# Lecture notes: designing a binder against an AA1-like domain protein

The target is an AA1-like domain-containing protein from Pleosporales.

Target sequence: MRFSTALVSLAATLPLVSAVDFNSFNDPQCNGFQEHYHLNPNSKGNLADTRRSFLVNGAQAGCHLKFYTGLNQAPNDGSTLSFTTETDNECYWTSDNRQFRSFGFYCP

Starting binder: QLEAAEAILAQFARERAPLLEQVRARDARGVADASPEEEREIARRARTVHRYHRLLESDPLRRELYRRWRKEQKAKGDKGSYILIEQ

Predicted structure:
Amino acid sequence: MRFSTALVSLAATLPLVSAVDFNSFNDPQCNGFQEHYHLNPNSKGNLADTRRSFLVNGAQAGCHLKFYTGLNQAPNDGSTLSFTTETDNECYWTSDNRQFRSFGFYCP
Amino acid sequence: QLEAAEAILAQFARERAPLLEQVRARDARGVADASPEEEREIARRARTVHRYHRLLESDPLRRELYRRWRKEQKAKGDKGSYILIEQ
Repeated sequence: MRFSTALVSLAATLPLVSAVDFNSFNDPQCNGFQEHYHLNPNSKGNLADTRRSFLVNGAQAGCHLKFYTGLNQAPNDGSTLSFTTETDNECYWTSDNRQFRSFGFYCP
Repeated sequence: QLEAAEAILAQFARERAPLLEQVRARDARGVADASPEEEREIARRARTVHRYHRLLESDPLRRELYRRWRKEQKAKGDKGSYILIEQ
């Protein structure tokens, strides 16, 4: 079942939870080549290539977004970048410019 | 309760600024040129900032203060960057 919110802005039945949007970036601090992703709640996937930073929009309170260093949510070195999605238009990266390859969007 | 939350936010902000400055200076030179000592200092600062961020996420009042502070910083041109190292 897919959930969508005010993005549709129609008189139709509103979904229970919102999707999240993010752009992945090659370089830290949300610089460089970028690609856009739109995730429904409780979805997972792989980035097209390794990416270092993520600009996140439209996140819903109570959800969290995780990025993993390996494919298929594998933290190859045990490291992840994880945060709650309560702040809009926020750039996330690590101080060691870590590269990530997959993601998961988790809602209760 | 409000005073404590404001103090945590103030500490977060105070620790975040020098971390960002150091990371951006390193990145402007090229990450390959950073010394091990510089990388250790960045890591130390990042852990401190992360600790305060976790405290800001720990209850609704702190999260609201953080959200308002972030909105103000973005209005002043802060791109919304913050730095985490997940253990």

Every structure and every binding outcome below was computed; no laboratory measurement of affinity stands behind any of them.

## Where strand 1 begins

Step 1 tested V31A/G80N on the starting binder, the first reference. The variant probably bound as strongly, by prediction, and the reference stayed as it was. Binder Val31, in a loop, had no lasting contact with the target, and neither did Ala31. Gly80, at the start of the binder's strand 1, had only brushed target Glu90 and Cys91. Asn80 packed against target Gln29 and hydrogen-bonded to Trp93. A polar side chain can make a bond that glycine's lone hydrogen cannot, but here the extra contacts brought no predicted gain.

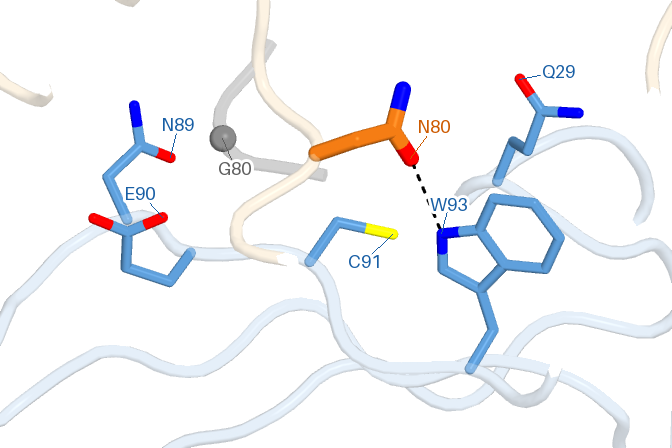
G80N in close-up, with the old side chain gray, the new one orange and target residues Gln29, Asn89, Glu90, Cys91 and Trp93 blue. Dashes in these pictures mark polar contacts in a single prediction; the discussion ignores those that don't recur across predictions.

## The three helices

Step 2 tested R26L/E57L/K74H. The predicted effect on binding was strongly negative, so the reference was kept. In the reference, Arg26 on helix 1 hydrogen-bonded to the backbone of target Ser95, Glu57 on helix 2 to Thr84, and Lys74 on helix 3 to the backbone of Asp88, with a salt bridge to Glu90. The variant had no reliable predicted placement, so its new contacts cannot be read. A likely factor is the loss of charge: leucine has none, and histidine is mostly neutral.

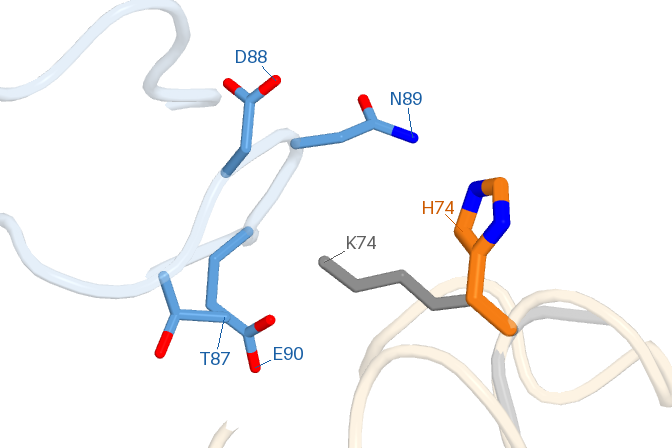
K74H, laid onto the earlier design's pose, near target residues Thr87, Asp88, Asn89 and Glu90.

Step 3 tested L20M/I42S. The predicted affinity trailed that of the reference by a wide margin, and the edits were dropped. Leu20 on helix 1 had packed against target Trp93, while Ile42 on helix 2 lay lightly against Ser95. Again the model found no dependable pose. Serine is smaller and more polar than isoleucine, which may have weakened the greasy surface, but the two edits were not separated.

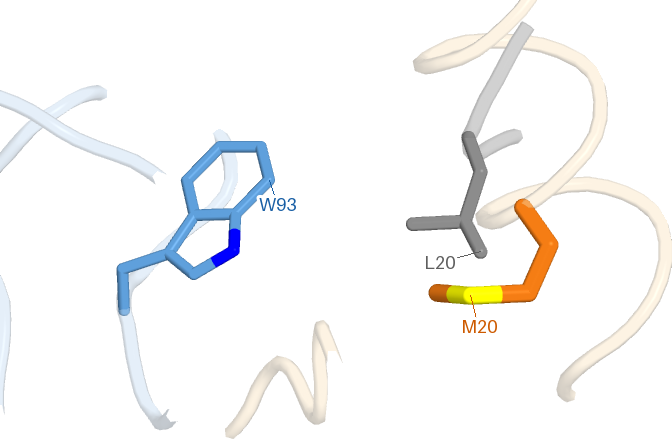
L20M beside target residue Trp93.

Step 4 tested R26D/Y66F/K74N: a large loss of predicted affinity, with the reference unchanged. Arg26 and Lys74 had the polar contacts described in step 2, and Tyr66 on helix 3 grazed target Thr87 and Glu90. How the variant would sit on the target stayed unresolved. Asp26 reversed a positive charge and Asn74 removed one, so the lost match to target Glu90 is a plausible part of the cause.

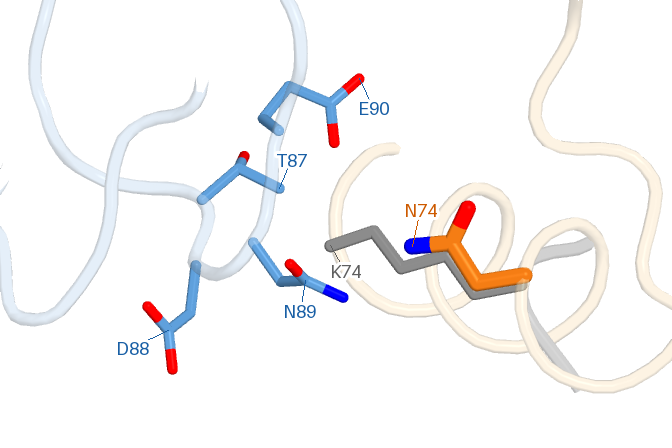
K74N, laid onto the earlier design's pose, near target residues Thr87, Asp88, Asn89 and Glu90.

Step 5 tested R26K/R70Q. The variant showed much reduced predicted binding to the target, and the reference stood. Arg70 on helix 3 had packed on target Glu90 and formed a salt bridge with it; Arg26 still held the backbone of Ser95. No trustworthy complex was predicted for the variant. Glutamine is uncharged and cannot form that salt bridge, which may have contributed. Lys26 kept its charge, so charge loss cannot be the complaint there.

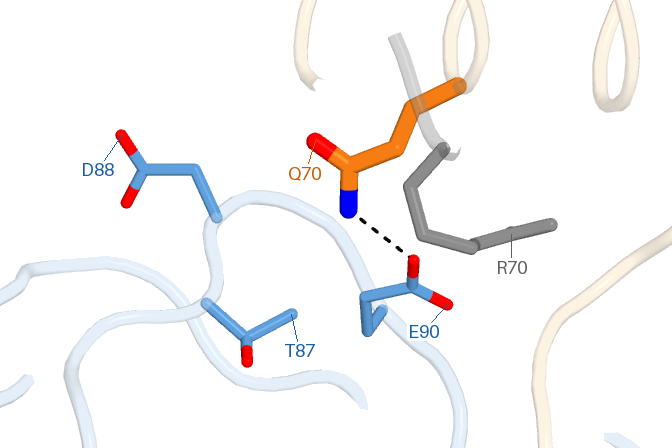
R70Q near target residues Thr87, Asp88 and Glu90.

## Strand 1 and the nearby helix contacts

Step 6 tested G80F/I83A. The variant probably bound far less strongly, by prediction, and was not carried forward. Gly80 had brushed target Glu90 and Cys91; Ile83, also on strand 1, had brushed Trp93, Thr94 and Ser95. With no settled pose, the new contacts are unknown. One edit added a large ring and the other removed nonpolar bulk, and either change of size could have mattered.

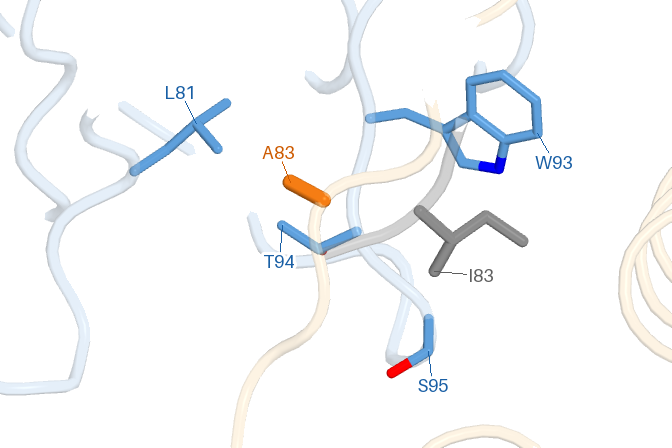
I83A near target residues Leu81, Trp93, Thr94 and Ser95.

Step 7 tested E57L/Y66Q/G80W. The predicted effect was strongly negative, and the reference remained. Glu57 had hydrogen-bonded to target Thr84, Tyr66 had touched Thr87 and Glu90 lightly, and Gly80 had done the same with Glu90 and Cys91. The prediction gave no firm docking. Tryptophan is far bulkier than glycine and may not have fitted, though the trial cannot single it out.

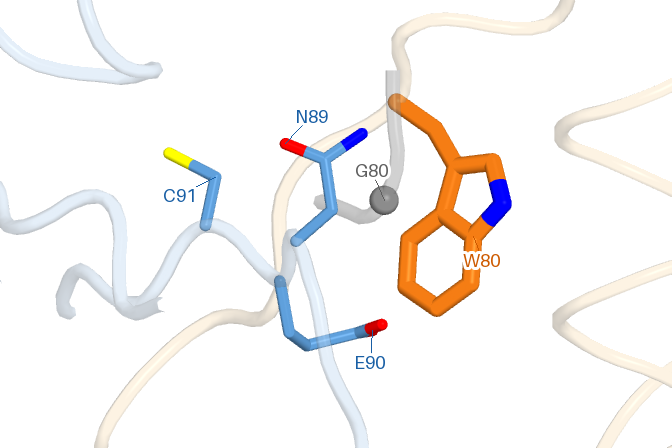
G80W, laid onto the earlier design's pose, near target residues Asn89, Glu90 and Cys91.

Step 8 tested V23S/E86K. The predicted affinity fell well short of the reference's, and the edits were discarded. Val23 on helix 1 had grazed target Trp93 and Ser95; binder Glu86, near the chain's end, had grazed Ser79, Thr80 and Ser82. The variant's position was too uncertain to interpret. Serine offers Trp93 less nonpolar surface than valine, a possible factor. The contacts give no clear reason for Lys86 to hurt.

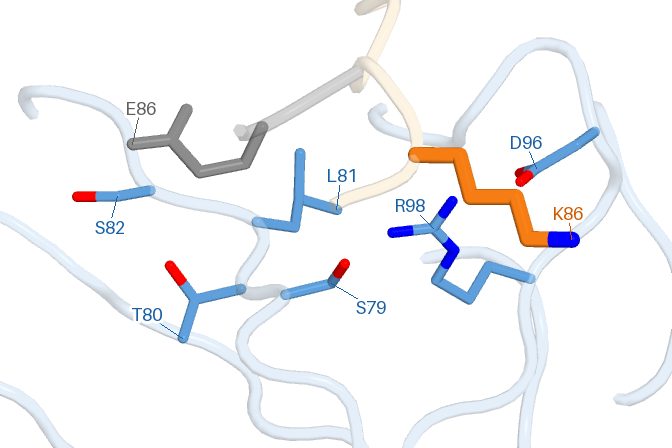
E86K, laid onto the earlier design's pose, near target residues Ser79, Thr80, Leu81, Ser82, Asp96 and Arg98.

Step 9 tested R26K/R63K: a large loss of predicted affinity, and no change of reference. Arg26 had bonded to the backbone of target Ser95, and Arg63 on helix 3 had formed a salt bridge with target Glu86. No convincing pose emerged. Both edits preserved positive charge, so charge alone does not explain the result; lysine's fewer hydrogen-bonding groups may.

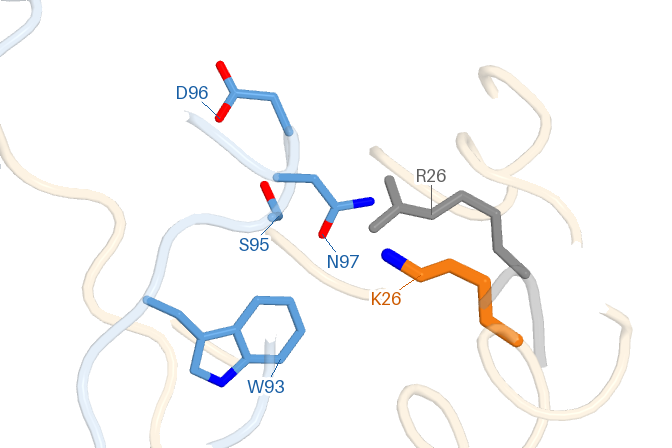
R26K near target residues Trp93, Ser95, Asp96 and Asn97.

## Helix 1 and the end of the chain

Step 10 tested D27T/L84D. The variant showed improved predicted binding to the target and became the new reference. Binder Asp27 on helix 1 had hydrogen-bonded to target Gln29 and Asn97; Thr27 instead packed on target Asp27. Removing a negative charge near that aspartate may have helped. Leu84, in the final loop, had brushed Ser95, and Asp84 lay lightly against Trp93, Thr94 and Arg98. Elsewhere, Val23 now packed on target Pro28 and Gln29, and Arg24's backbone bonded to Gln29, while Arg63 lost its salt bridge. The two edits share the credit.

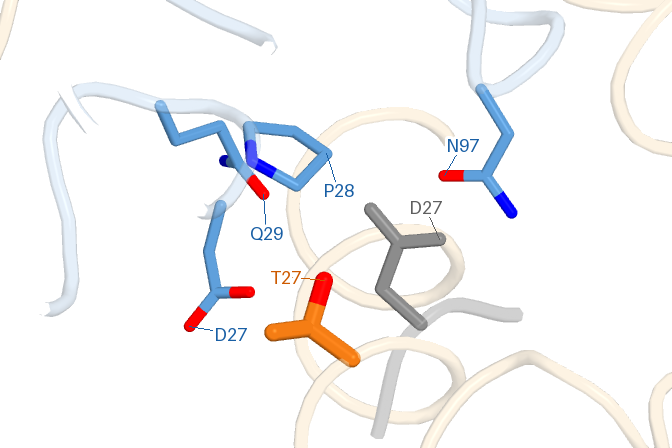
D27T on the binder near target residues Asp27, Pro28, Gln29 and Asn97.

Step 11 tested R26Y/Y82M on this new reference. The variant probably bound far less strongly, by prediction, and was set aside. Arg26 now bonded to target Asn97 as well as to the backbone of Ser95, and packed on Asn97. Tyr82 on strand 1 only skimmed Cys91 and Trp93. The model could not place the variant with confidence. Tyrosine lacks arginine's positive charge and has fewer polar groups, a possible reason, but Met82 was not tested alone.

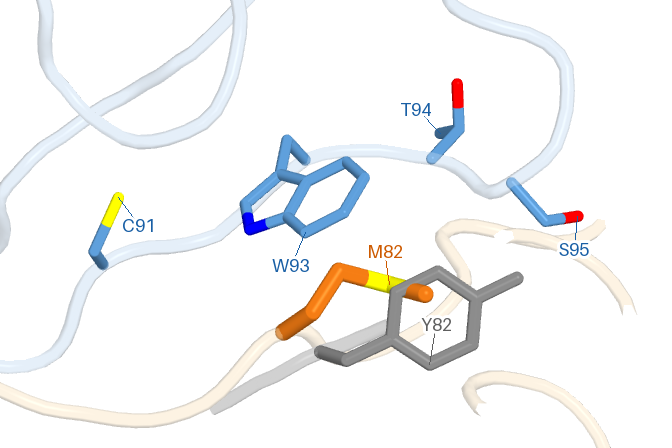
Y82M near target residues Cys91, Trp93, Thr94 and Ser95.

Step 12 tested G80N/Y82L/I85P. The predicted effect on binding was positive, and all three edits entered the reference. Asn80 packed on target Gln29 and hydrogen-bonded to Trp93, as in step 1. Leu82 packed on Trp93, which Tyr82 had only grazed, and Pro85 packed on Arg98, where Ile85 had made slight contact with Leu81 and Arg98. Lys79, just before the strand, gained packing on Leu55 and Asn89 and a backbone-to-backbone bond with Cys91. Leucine's nonpolar side chain suits Trp93, a likely contribution. Since Asn80 came out level in step 1, it cannot be assumed to supply the gain.

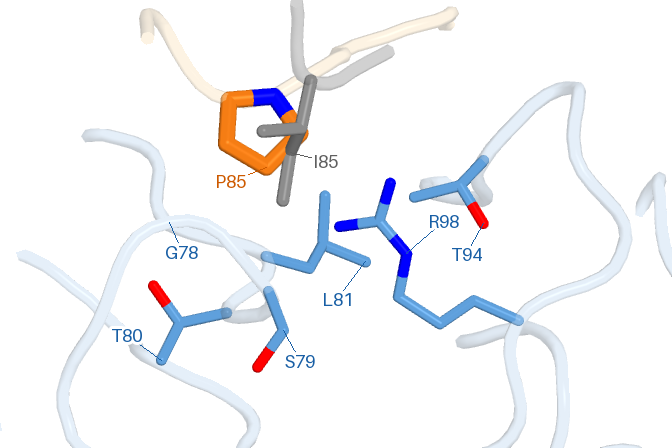
I85P near target residues Gly78, Ser79, Thr80, Leu81, Thr94 and Arg98.

## Helix 3 and its neighbors

Step 13 tested E39K/K74R. The predicted affinity trailed the reference's by a wide margin, and neither edit was kept. Glu39 on helix 2 had skimmed target Ser95 and Asp96. Lys74 bonded to the backbone of Asp88, packed on Asn89 and Glu90, and paired its charge with Glu90. No secure pose was predicted. Arg74 preserved the charge and Lys39 brought a positive one near Asp96, so simple charge matching does not explain the drop.

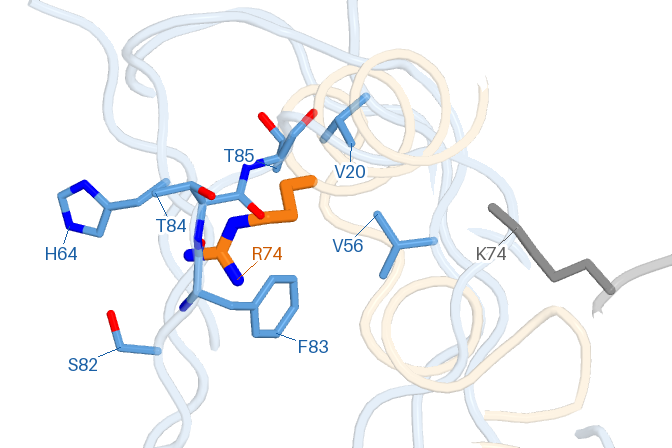
K74R, laid onto the earlier design's pose, with target residues Val20, Val56, His64, Ser82, Phe83, Thr84 and Thr85 drawn.

Step 14 tested V23A/K74L: a large loss of predicted affinity, leaving the reference in place. Val23 had packed on target Pro28, Gln29 and Trp93, and Lys74 had the contacts just described. The variant's complex was left undefined. Leu74 cannot pair with Glu90's charge, and Ala23 has less nonpolar surface; either may have contributed.

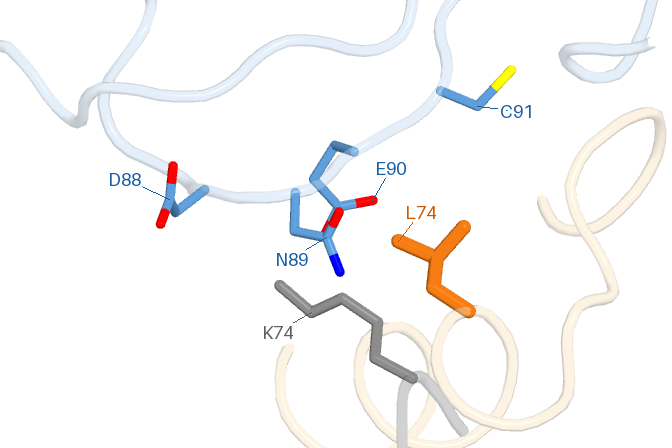
K74L, laid onto the earlier design's pose, near target residues Asp88, Asn89, Glu90 and Cys91.

## The loop after helix 1, and helix 1 itself

Step 15 tested E6L/V31A. The variant showed improved predicted binding to the target and became the reference. Position 6 on helix 1 had no lasting target contact before or after. Val31 had packed on target Arg52 and Asn97, whereas Ala31 merely touched Asn97. Ser81 lost a bond to Glu90, and Asp84 lost its bonds to Ser95. The listed contacts therefore do not explain the gain.

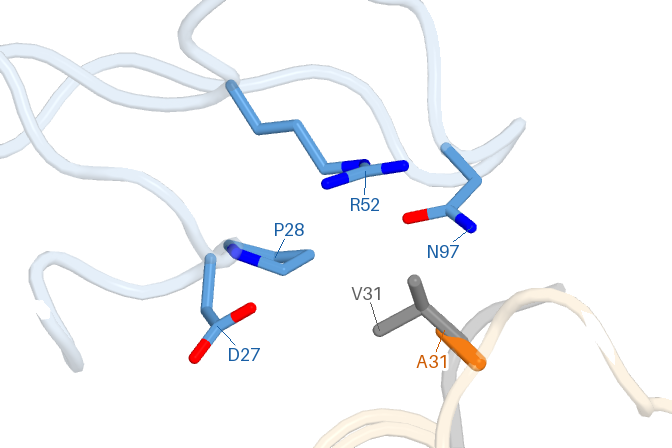
V31A near target residues Asp27, Pro28, Arg52 and Asn97.

Step 16 tested R24K/R26Q/A32S. The variant probably bound far less strongly, by prediction, and the reference held. Arg24's backbone had bonded to target Gln29; Arg26 had held the backbone of Ser95 and packed on Asn97; Ala32 had no lasting contact. The variant had no pose worth interpreting. Gln26 is polar but uncharged, which may have counted against it. Position 24 bonded through its backbone, so its side-chain swap offers no obvious explanation.

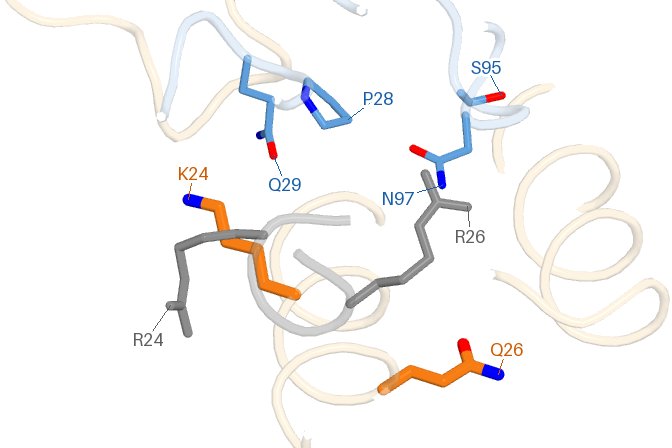
R24K and R26Q, laid onto the earlier design's pose, near target residues Pro28, Gln29, Ser95 and Asn97.

## Strand 1 against the target's strands

Step 17 tested R24S/N80L. The predicted effect was strongly negative, and the edits went no further. Asn80 had packed on target Gln29 and Trp93 and hydrogen-bonded to Trp93; Arg24's backbone had bonded to Gln29. The binder moved in the predicted complex, and neither new residue kept a lasting contact. Leucine's side chain cannot hydrogen-bond, which may have loosened this corner.

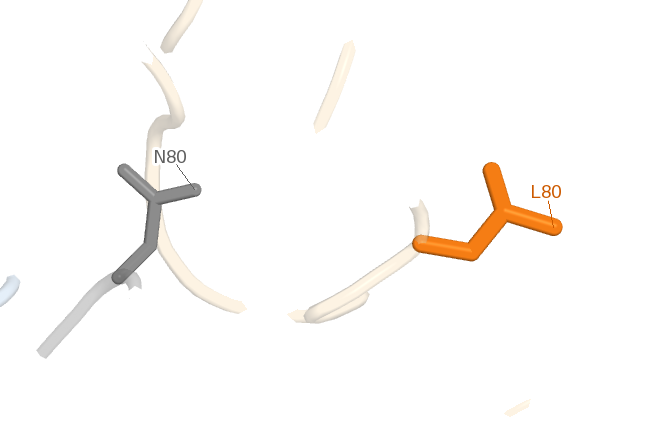
N80L, with the old binder laid onto the new pose and no target residue close enough to be drawn.

Step 18 tested R26H/N80D. The predicted affinity was far below the reference's, so the reference was retained. Arg26 had held the backbone of target Ser95 and packed on Asn97, and Asn80 had its contacts with Gln29 and Trp93. The docking could not be resolved. His26 is smaller and mostly neutral, and Asp80 adds a negative charge; the trial does not say which mattered more.

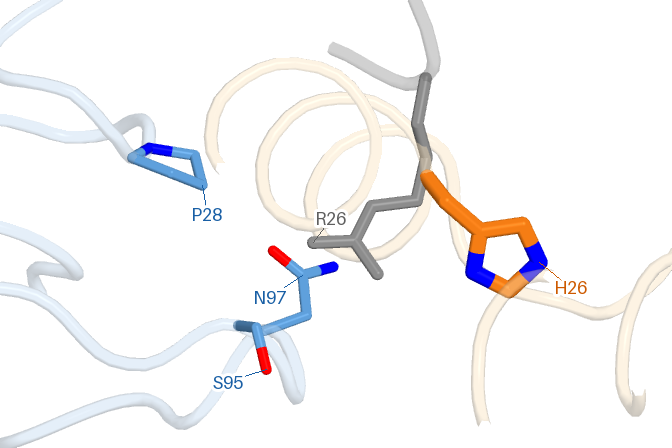
R26H, laid onto the earlier design's pose, near target residues Pro28, Ser95 and Asn97.

Step 19 tested N80F/I83A/P85L: a large loss of predicted affinity, and the reference was unchanged. Phe80 packed on target Cys91, giving up Gln29 and Trp93. Ile83 had packed on Leu81 and Tyr92 and paired backbone-to-backbone with Trp93; Ala83 kept only Tyr92. Leu85 packed on Thr94, where Pro85 had lightly touched Gly78, Thr94, Asp96 and Arg98. The binder shifted, and helix 1 lost the backbone bonds of Leu20 and Arg24 to Gln29 and Val23's packing on Pro28. Alanine's smaller nonpolar surface may be part of the reason.

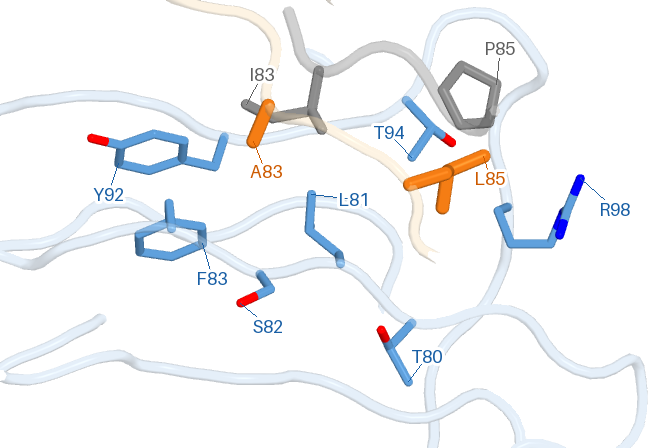
I83A and P85L near target residues Thr80, Leu81, Ser82, Phe83, Tyr92, Thr94 and Arg98.

## The final design

The best design was the one from step 15, carrying E6L, D27T, V31A, G80N, Y82L, L84D and I85P. Its predicted binding was far better than the starting binder's.

Final binder: QLEAALAILAQFARERAPLLEQVRARTARGAADASPEEEREIARRARTVHRYHRLLESDPLRRELYRRWRKEQKAKGDKNSLIDPEQ

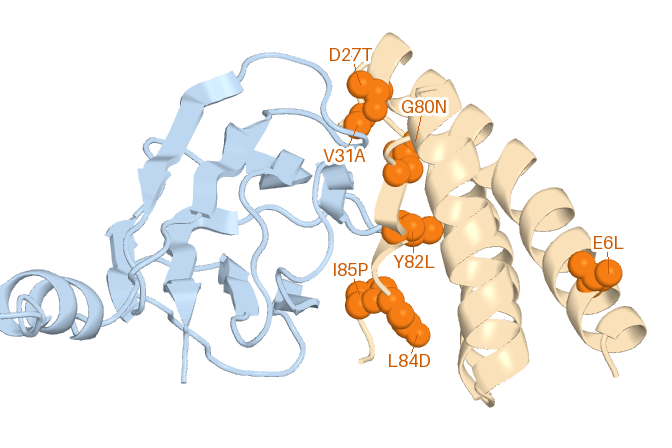
The whole final complex, with the target pale blue, the binder pale orange and the side chains that differ from the start shown as orange spheres.

## What this target wants from a binder

The predictions favor a nonpolar patch around target Trp93. Leu20, Val23 and Leu82 pack there, while Ile83 packs on Leu81 and Tyr92 and pairs its backbone with Trp93. Trimming Val23 or Ile83 always accompanied a large predicted loss, though never as a lone edit.

They also favor positive side chains at three helix positions. Arg26 reaches the backbone of Ser95 and packs on Asn97; Arg70 and Lys74 pair with Glu90. Every replacement tried at 26 and 74 came with a large predicted loss, even those that kept the charge, so the safest course is to keep the exact residues. All of these came in combinations, so the cost of each is unsettled.

At position 80, asparagine is the favored choice: it packs on Gln29 and bonds to Trp93. Large nonpolar side chains and aspartate there fared badly in company with other edits. At 27, threonine beside target Asp27 looks better suited than another aspartate, although L84D arrived with it.

Finally, contacts are not the whole account. E6L/V31A improved the prediction without adding any listed contact, so positions at the margin deserve testing too.